A single phenylalanine, exposed on a loop, gave this site its character: a flat, greasy, aromatic surface that a binder could cover from several sides. It belonged to a VOC family protein from Actinomycetes, and the binder set against it was a small helical protein of 69 residues. Every structure and every binding outcome described here was computed; none was measured in a laboratory.

Target sequence: MRLYVPDADAVHRRAVEAGGTSVTKVTHLFFGDRVGRVRDPFGNLYWIQTHIEDVSEEELERRLADPEFVKAMEYVQSADFFPGRER

Starting binder sequence: MPITPEPVDRFLRFLQVLKDQVRDPRALLEIFRRARRTAIFLLEQTEDPEVRRRLIELLRFIQRFLKRD

Co-folded model of the target and the binder:
């Protein structure tokens, strides 16, 4: 489930402190949002997201060629966090 | 696989964080409807009176929100 919140960093932290489990830490993505994933104590998955900046199409193309932004997107989209599976 | 009271208490706290931070009322309704289904399922799985009391408290919290929409 995707949740738009005012401050993804704070919400992700507070959700984990309240009993959630971090699936991916909050990460700045190429389209100008900060995104993290948490799981509640019963296994439901939440995407915690905040819009930080508007990104022009020119800058978007530059970021899509940037290895750091590519790696960030691959990290956030890593679908599986399996205990006992190596990555 | 017995359920203890602690995960139920954590789930309530987790829902309180989301309630306070999620701005989209449709997303919040979906979160709470899912939480209700989870709580009912857990009630069917446990006979521990303390766990059941905590689940009923959780359901009252959830229902208070679902009735206010």
């Amino acid at each position: 489930m995707r949740l738009y919140v005012p401050d993804a960093d704070a919400v992700h932290r507070r959700a984990v402190e309240a009993g959630g489990t971090s699936v991916t830490k909050v990460t700045h993505l190429f389209f100008g949002d900060r995104v993290g994933r948490v799981r509640d104590p019963f296994g439901n998955l939440y995407w915690i997201q905040t819009h930080i900046e508007d990104v022009s199409e020119e800058e978007l193309e530059r970021r899509l060629a940037d290895p750091e932004f590519v790696k960030a997107m691959e990290y956030v989209q890593s679908a599986d966090f399996f205990p006992g599976r190596e990555r | 696989m017995p359920i203890t009271p602690e995960p139920v208490d954590r789930f309530l706290r987790f829902l309180q964080v989301l309630k306070d931070q999620v701005r989209d009322p449709r997303a919040l309704l979906e979160i709470f409807r899912r939480a209700r289904r989870t709580a009912i399922f857990l009630l069917e799985q446990t006979e521990d009176p303390e766990v059941r009391r905590r689940l009923i408290e959780l359901l009252r919290f959830i229902q208070r929100f679902l009735k206010r929409d």

That phenylalanine was the target's Phe42. In the starting model, the binder's Pro7 and Phe11, on its first helix, and Thr38 and Leu42, on its second, all lay against it. Further along the first helix, the binder's Phe14 reached into a mixed pocket formed by the target's Ala15, Gly20, Val38, Asp40, Pro41 and Tyr46. Beyond that, Val17 met the target's Arg14, Leu18 met Leu3 and Tyr46, and Gln21 met Val11. The second helix covered the target's Met1 and Leu3 with Glu30, Ile31 and Arg34. This starting binder was the first reference; an edit was carried forward only when its variant was predicted to bind better than the reference of the moment.

The first variant joined p.Pro7Ile to p.Phe14Lys. Pro7 had rested on the target's Phe42, and Phe14 had filled the mixed pocket. When this pair was introduced into the reference, binding to the target was predicted to weaken. Neither new side chain was placed with confidence, so its contacts could not be read. A likely reason is that lysine brought a charge where an aromatic ring had been buried, though the pair was never separated. The reference stayed as it was.

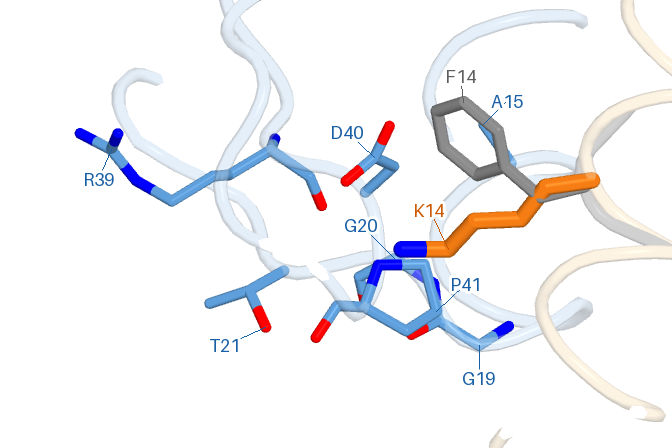
Close-up of p.Phe14Lys laid onto the earlier design's pose, with the old side chain in gray, the new one in orange, and the target's Ala15, Gly20, Asp40 and Pro41 among the residues in blue. Dashes in these pictures mark polar contacts in a single prediction; only those that persist from model to model count as bonds in the text.

The next variant combined p.Phe14Asn with p.Leu42Val. Phe14 had its pocket contacts as before, and Leu42, on the second helix, had lain against the target's Phe42. Now, with both edits in place, predicted binding got worse. Again the modelled contacts were too uncertain to interpret. Asparagine is smaller and more polar than phenylalanine, which probably suited the pocket poorly, but valine at position 42 may have contributed. Neither edit was kept.

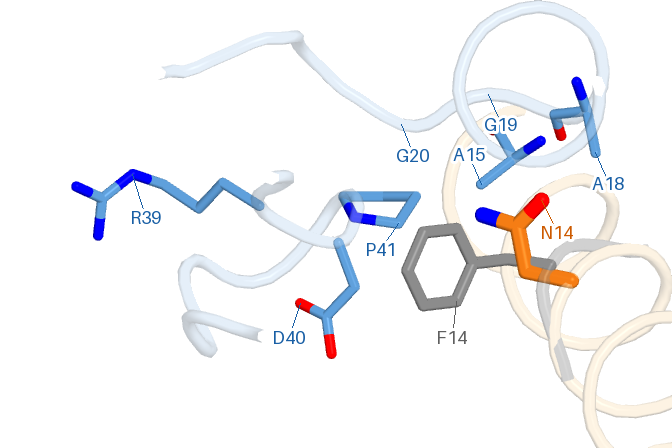
Close-up of p.Phe14Asn laid onto the earlier design's pose, with the target's Ala15, Gly20, Asp40 and Pro41 among the residues drawn.

A subtler variant carried p.Leu18Ile alone. Leu18 sat on the first helix against the target's Leu3 and Tyr46. Status of p.Leu18Ile: predicted affinity diminished versus the reference. The new isoleucine had no reliable placement. Since the two side chains match in size and greasiness, the difference in their branching is the likeliest cause. Leucine remained.

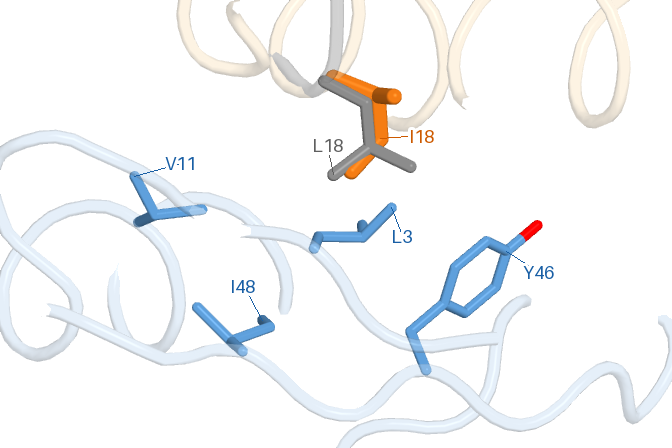
Close-up of p.Leu18Ile, with the target's Leu3, Val11, Tyr46 and Ile48 drawn.

Next came p.Val17Asp, also alone. Val17 had packed against the target's Arg14, a positively charged residue, so an acid there posed a fair question. Had the binder taken on p.Val17Asp, the result would have been a predicted loss of binding. No trustworthy contact, and no salt bridge, emerged for the aspartate. Perhaps the cost of placing a charge in a largely nonpolar stretch outweighed any attraction to Arg14. Valine stayed.

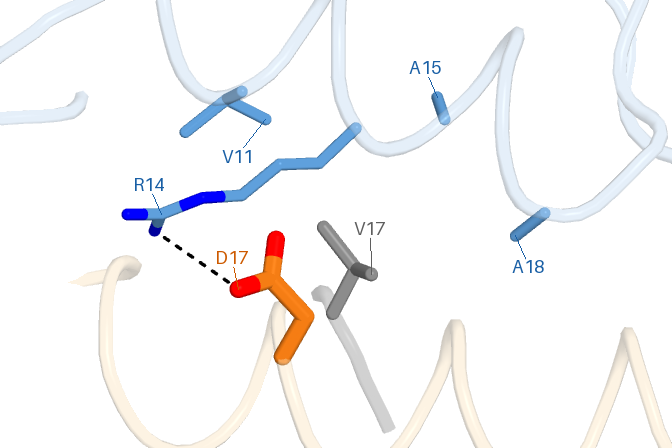
Close-up of p.Val17Asp, with the target's Val11, Arg14, Ala15 and Ala18 drawn.

The following variant held three edits: p.Pro7Ala, p.Ile31Val and p.Thr38Ile. Pro7 and Thr38 had both touched the target's Phe42, while Ile31 had covered Met1 and Leu3. When the three were introduced into the reference, predicted binding was left essentially unchanged. Ala7 made only slight contact with Pro41 and Phe42, Val31 kept Met1 and Leu3 and added Tyr46, and Ile38 stayed on Phe42. The binder's Ile3 also reached Phe42, and the backbones of the binder's Arg23 and the target's Tyr4 formed a hydrogen bond. Small losses and gains may have cancelled. None of the three was carried forward.

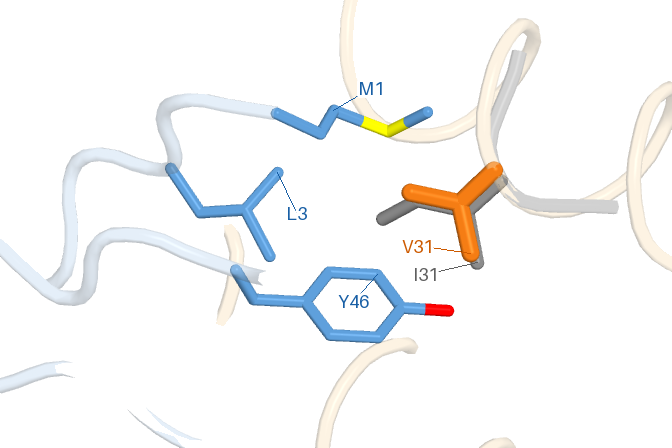
Close-up of p.Ile31Val, with the target's Met1, Leu3 and Tyr46 drawn.

A single edit followed, p.Phe11Tyr. Phe11 had lain across the target's Asp40, Pro41 and Phe42. Now, with p.Phe11Tyr, predicted binding got better. Tyr11 covered the same three residues, while on the second helix Ile31 gained Tyr46 and Arg34 moved its contact from Met1 to Asn44. Tyrosine kept the aromatic ring and added a polar hydroxyl, which perhaps suited this partly polar edge, although no new hydrogen bond was modelled for it. Tyr11 was carried forward into a new reference.

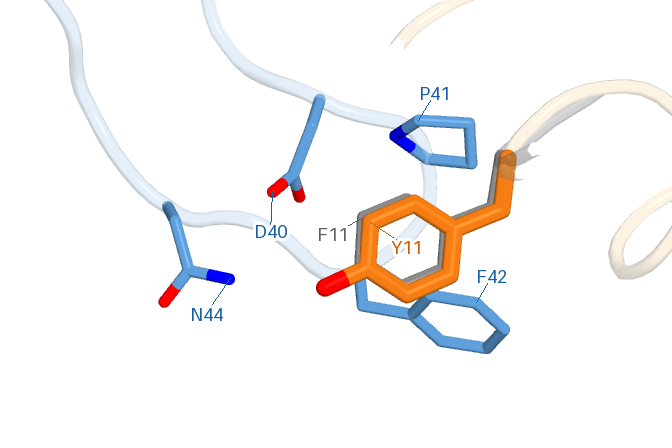
Close-up of p.Phe11Tyr, with the target's Asp40, Pro41, Phe42 and Asn44 drawn.

On that new reference, p.Phe14Arg was tried by itself. Phe14 now touched the target's Arg39 as well as Ala15, Gly20, Val38, Asp40, Pro41 and Tyr46. Status of p.Phe14Arg: predicted affinity greatly diminished versus the reference. The arginine could not be placed reliably. Its length and positive charge were probably a poor match for a pocket that had held a ring, even with Asp40 close by. Phe14 was retained.

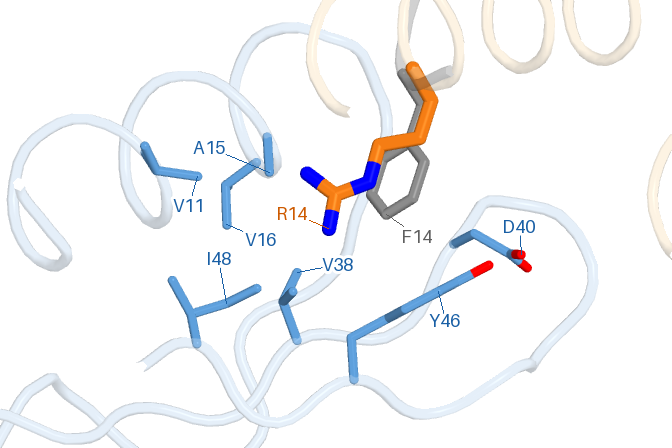
Close-up of p.Phe14Arg laid onto the earlier design's pose, with the target's Ala15, Val38, Asp40 and Tyr46 among the residues drawn.

Another variant brought together p.Arg10Lys, p.Phe14Tyr and p.Val17Ala. Arg10 had rested on the target's Gly19, Phe14 had filled its pocket, and Val17 had met Arg14. Had the binder taken on all three, the result would have been a large predicted loss of binding. None of the new side chains settled into a dependable position. Tyrosine's added hydroxyl may have been unwelcome in the pocket, and alanine offered less surface than valine, but the edits were not tested apart. The reference did not change.

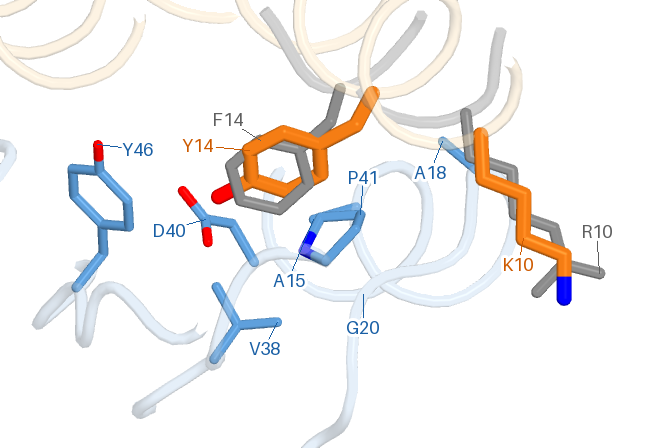
Close-up of p.Phe14Tyr and p.Arg10Lys, with the target's Ala15, Gly20, Val38, Asp40 and Tyr46 among the residues drawn.

Three first-helix edits came next: p.Pro7Ala, p.Tyr11Leu and p.Leu18Arg. Pro7 had touched the target's Phe42, Tyr11 had covered Asp40, Pro41 and Phe42, and Leu18 had met Leu3 and Tyr46. When they were introduced into the reference, predicted binding weakened greatly. The contacts were again unreadable. Losing an aromatic ring at position 11 and placing a charge at 18 are both plausible causes, and nothing here separates them. All three were dropped.

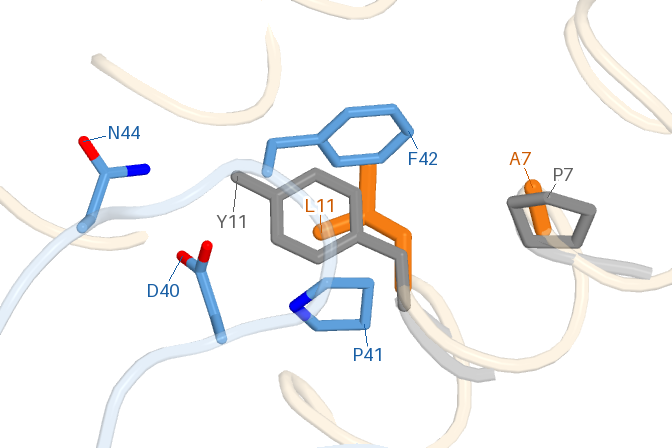
Close-up of p.Tyr11Leu and p.Pro7Ala laid onto the earlier design's pose, with the target's Asp40, Pro41, Phe42 and Asn44 drawn.

At the margin of the first helix, p.Arg13Trp was tried alone. Arg13 had only a light contact with the target's Ala18. Now, with p.Arg13Trp, predicted binding got worse. The tryptophan found no convincing position. So large a ring was probably hard to accommodate beside a small alanine. Arginine stayed in the reference.

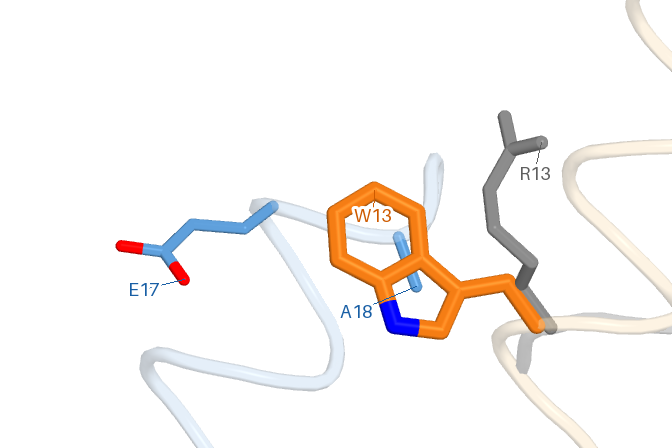
Close-up of p.Arg13Trp, with the target's Glu17 and Ala18 drawn.

The next variant paired p.Arg10Leu with p.Gln21Phe. Arg10 had rested on the target's Gly19, and Gln21 had lain against Val5 and Val11. Status of the pair: predicted affinity retained from the reference, with no clear change either way. Leu10 kept Gly19 and added Pro41, while Phe21 kept Val11 but exchanged Val5 for Arg14. More greasy surface at these two places apparently brought no net advantage. Neither edit was adopted.

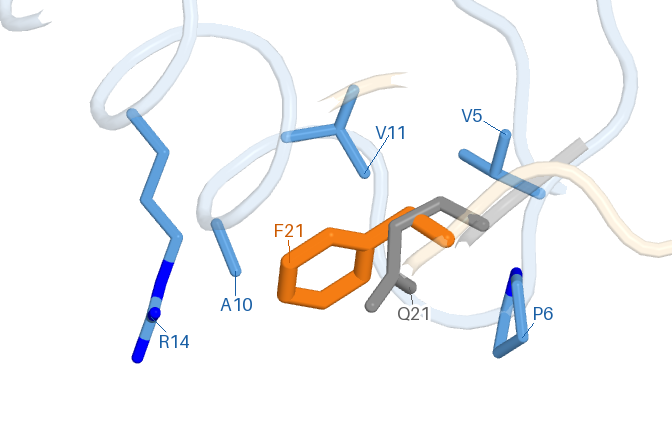
Close-up of p.Gln21Phe, with the target's Val5, Pro6, Val11 and Arg14 among the residues drawn.

Position 10 returned in a variant with p.Met1Asn and p.Arg10Gln. Met1, at the binder's loose start, had no steady contact with the target; Arg10 still rested on Gly19. Had the binder taken on both edits, the result would have been a predicted improvement in binding, and so it took them on. Gln10 touched the target's Ala18, Gly19 and Pro41, whereas Asn1 still touched nothing steadily. The broader contact of an uncharged, polar side chain at position 10 may explain the gain, but the two edits were not isolated. Both were carried forward, alongside Tyr11.

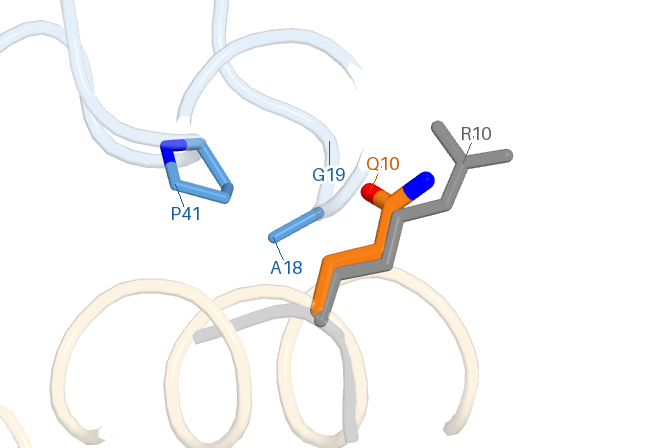
Close-up of p.Arg10Gln, with the target's Ala18, Gly19 and Pro41 drawn.

With that reference in place, p.Tyr11Leu was joined to p.Phe14Val. Tyr11 had covered the target's Asp40, Pro41 and Phe42, and Phe14 had filled its pocket. When both were introduced into the reference, predicted binding weakened. This time the contacts were legible: Leu11 kept Asp40 and Phe42 but lost Pro41, and Val14 made only faint contact with Ala15, Ala18 and Gly20. Arg13 gained Ala18, and Arg34 exchanged Asn44 for Met1. Two aromatic rings had given way to smaller side chains, which likely left the surface less well covered. Both rings were kept.

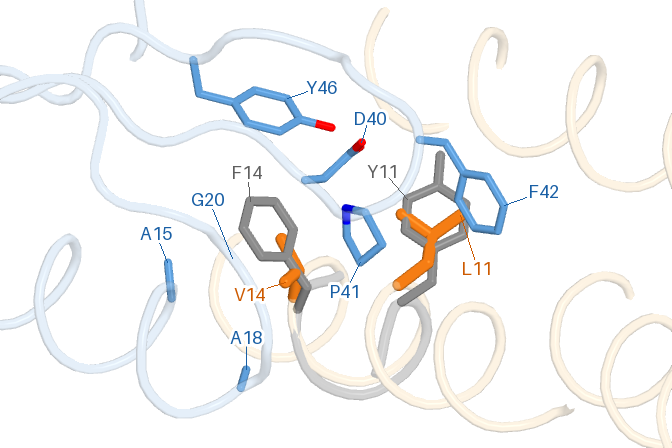
Close-up of p.Phe14Val and p.Tyr11Leu, with the target's Ala15, Gly20, Asp40, Pro41 and Phe42 among the residues drawn.

A charge-preserving variant combined p.Arg13Lys with p.Arg34Lys. Arg13 had a slight contact with the target's Ala18; Arg34 had packed against Asn44 and hydrogen-bonded to Tyr46. Now, with both lysines, predicted binding stayed where it was. Lys13 lay more firmly on Ala18, and Lys34 kept Asn44 but not the hydrogen bond. With the positive charge preserved at both positions, the small shifts may have balanced. The arginines remained.

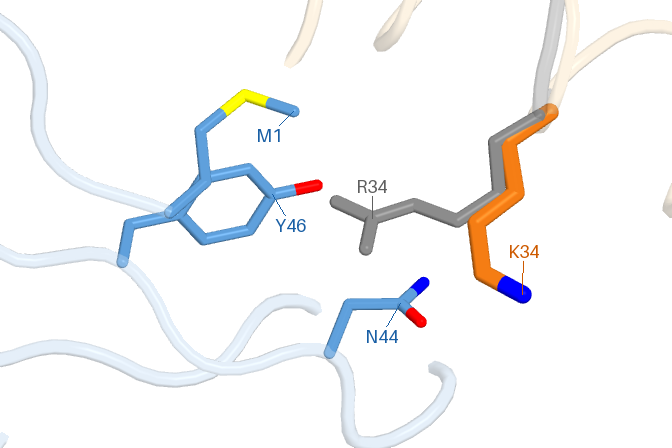
Close-up of p.Arg34Lys, with the target's Met1, Asn44 and Tyr46 drawn.

Three valines then went into the second helix: p.Ala27Val, p.Glu30Val and p.Ile31Val. Ala27 had lightly touched the target's Met1 and Leu3, Glu30 had lain against Met1, and Ile31 had covered Met1, Leu3 and Tyr46. Status of the trio: predicted affinity retained from the reference. Val27 and Val30 both rested on Met1, while Val31 kept Met1 and Tyr46 but gave up Leu3. The exchange of nonpolar contacts seemed roughly even. None of the valines was carried forward.

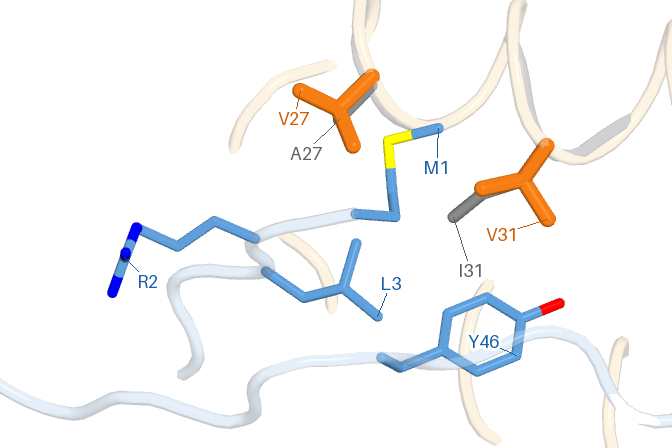
Close-up of p.Ile31Val and p.Ala27Val, with the target's Met1, Arg2, Leu3 and Tyr46 drawn.

Position 27 was then edited alone, with p.Ala27Lys. Ala27 still had its light touch on the target's Met1 and Leu3. Had the binder taken on p.Ala27Lys, the result would have been no predicted change in binding. Lys27 made fuller contact with the same two residues, but the backbone hydrogen bond between the binder's Arg23 and the target's Tyr4 disappeared. One may have offset the other. Alanine stayed.

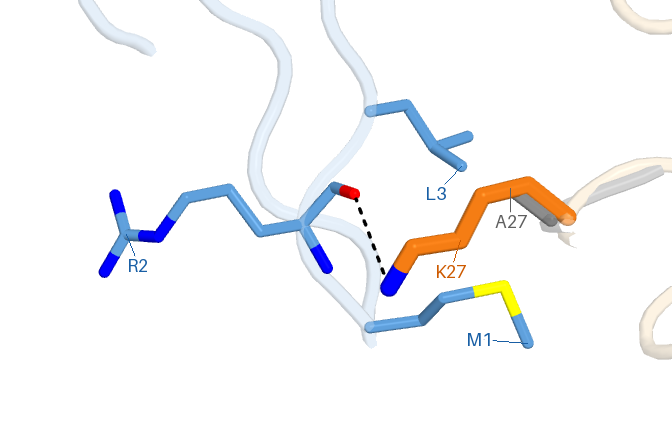
Close-up of p.Ala27Lys, with the target's Met1, Arg2 and Leu3 drawn.

The next variant grouped p.Gln21Asp with p.Ile56Glu and p.Lys67Arg. Gln21 had packed against the target's Val5 and Val11, near Arg14; Ile56 and Lys67, on the third helix, had no steady contact with the target. When the three were introduced into the reference, predicted binding improved greatly. Asp21 kept both valines and formed a salt bridge with Arg14, and Arg34 gained a hydrogen bond to Asn44. Glu56 and Arg67 still stood clear of the target. The pairing of opposite charges is a sensible explanation, but the third-helix edits were never removed to test it. All three joined the reference.

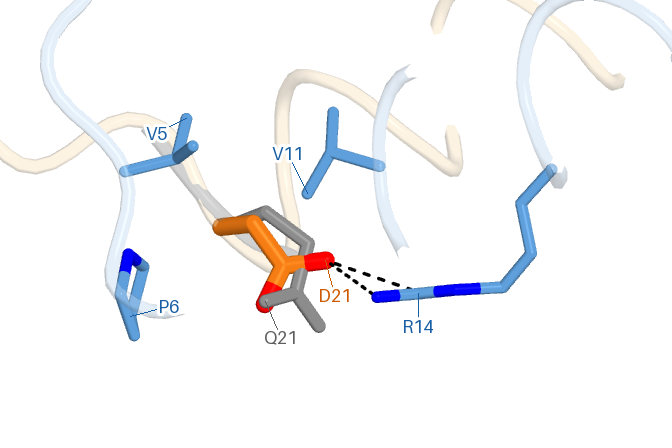
Close-up of p.Gln21Asp, with the target's Val5, Pro6, Val11 and Arg14 drawn.

Against this stronger reference came p.Arg13Ile, p.Phe14Gln and p.Glu30Asp. Arg13 had packed on the target's Ala18, Phe14 had filled its pocket, and Glu30 had lain against Met1. Now, with all three, predicted binding got much worse. No new contact could be assigned with confidence. Replacing the ring at position 14 with a polar, nonaromatic side chain was probably costly, though the other two edits may have shared in the loss. The reference was unchanged.

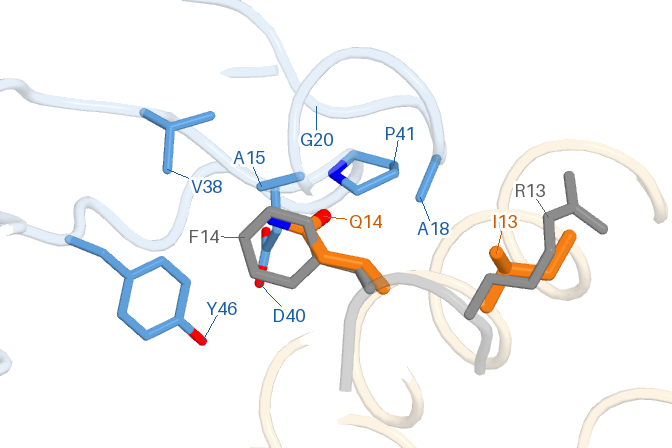
Close-up of p.Phe14Gln and p.Arg13Ile, with the target's Ala15, Ala18, Val38, Asp40 and Tyr46 among the residues drawn.

The last variant carried p.Val17Tyr alone. Val17 had still rested on the target's Arg14. Status of p.Val17Tyr: predicted affinity diminished versus the reference. Tyr17 touched both Arg14 and Ala18, and Arg34 gained Met1, yet Phe14 lost Val38 and Arg39, and Leu18 lost Leu3. The larger side chain probably disturbed its neighbors, so that its own added contact did not pay. Valine was kept.

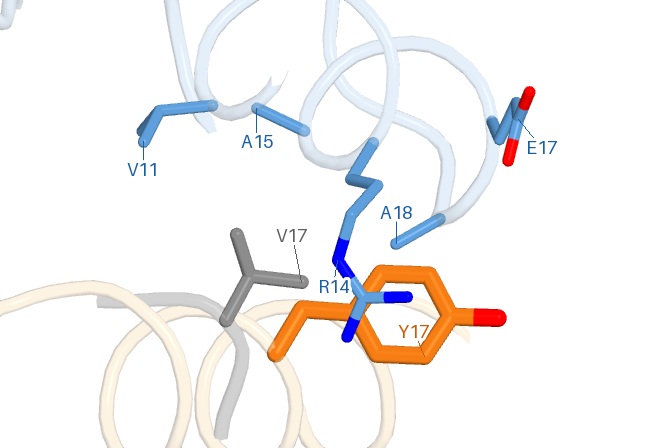
Close-up of p.Val17Tyr, with the target's Arg14, Ala15, Glu17 and Ala18 among the residues drawn.

The best design was therefore the reference that already carried Asn1, Gln10, Tyr11, Asp21, Glu56 and Arg67. It was predicted to bind far better than the starting binder, and its modelled interface was a confident one.

Final binder sequence: NPITPEPVDQYLRFLQVLKDDVRDPRALLEIFRRARRTAIFLLEQTEDPEVRRRLEELLRFIQRFLRRD

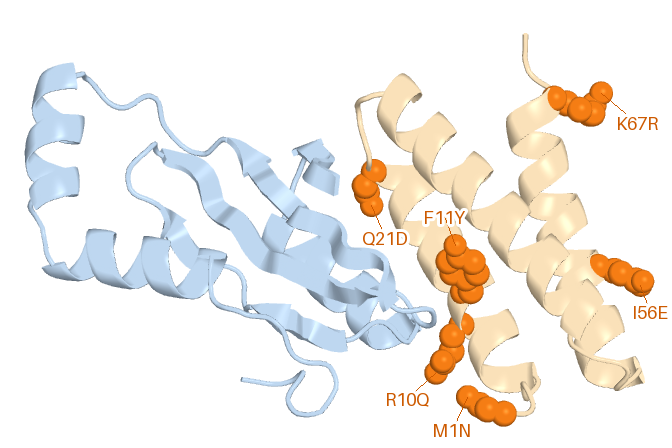
The whole final complex, with the target in pale blue, the binder in pale orange, and the side chains that differ from the start shown as orange spheres.

Taken together, the predictions favored a binder that kept an aromatic, greasy core on its first helix and placed charge selectively. Position 14 needed phenylalanine: arginine alone was very costly, and every variant carrying another residue there also lost, although those came with other edits. Position 11 favored tyrosine over phenylalanine, and both variants with leucine there fared worse in mixed company. Position 18 favored leucine, since even isoleucine was a step down. Position 17 favored valine, with aspartate and tyrosine each predicted to weaken binding on their own.

Around that core, the predictions favored glutamine at position 10 and aspartate at position 21, where an acid could pair with the target's Arg14 while still resting on Val5 and Val11. Both gains arrived with edits elsewhere, so the credit remains provisional. The contrast with position 17 is the useful lesson: an acid near Arg14 was favored only where the model formed the salt bridge.

The second helix appeared more forgiving. Valine at 31 and lysine at 27 were tolerated, as was lysine at 34 alongside another edit, but none brought a gain. Position 13 accepted lysine in a paired variant and did poorly with tryptophan. For this target, then, the predictions favored covering Phe42 and its neighboring pocket with well-fitted rings, meeting Arg14 with an acid from position 21, and avoiding charge at position 14 or extra bulk at position 17.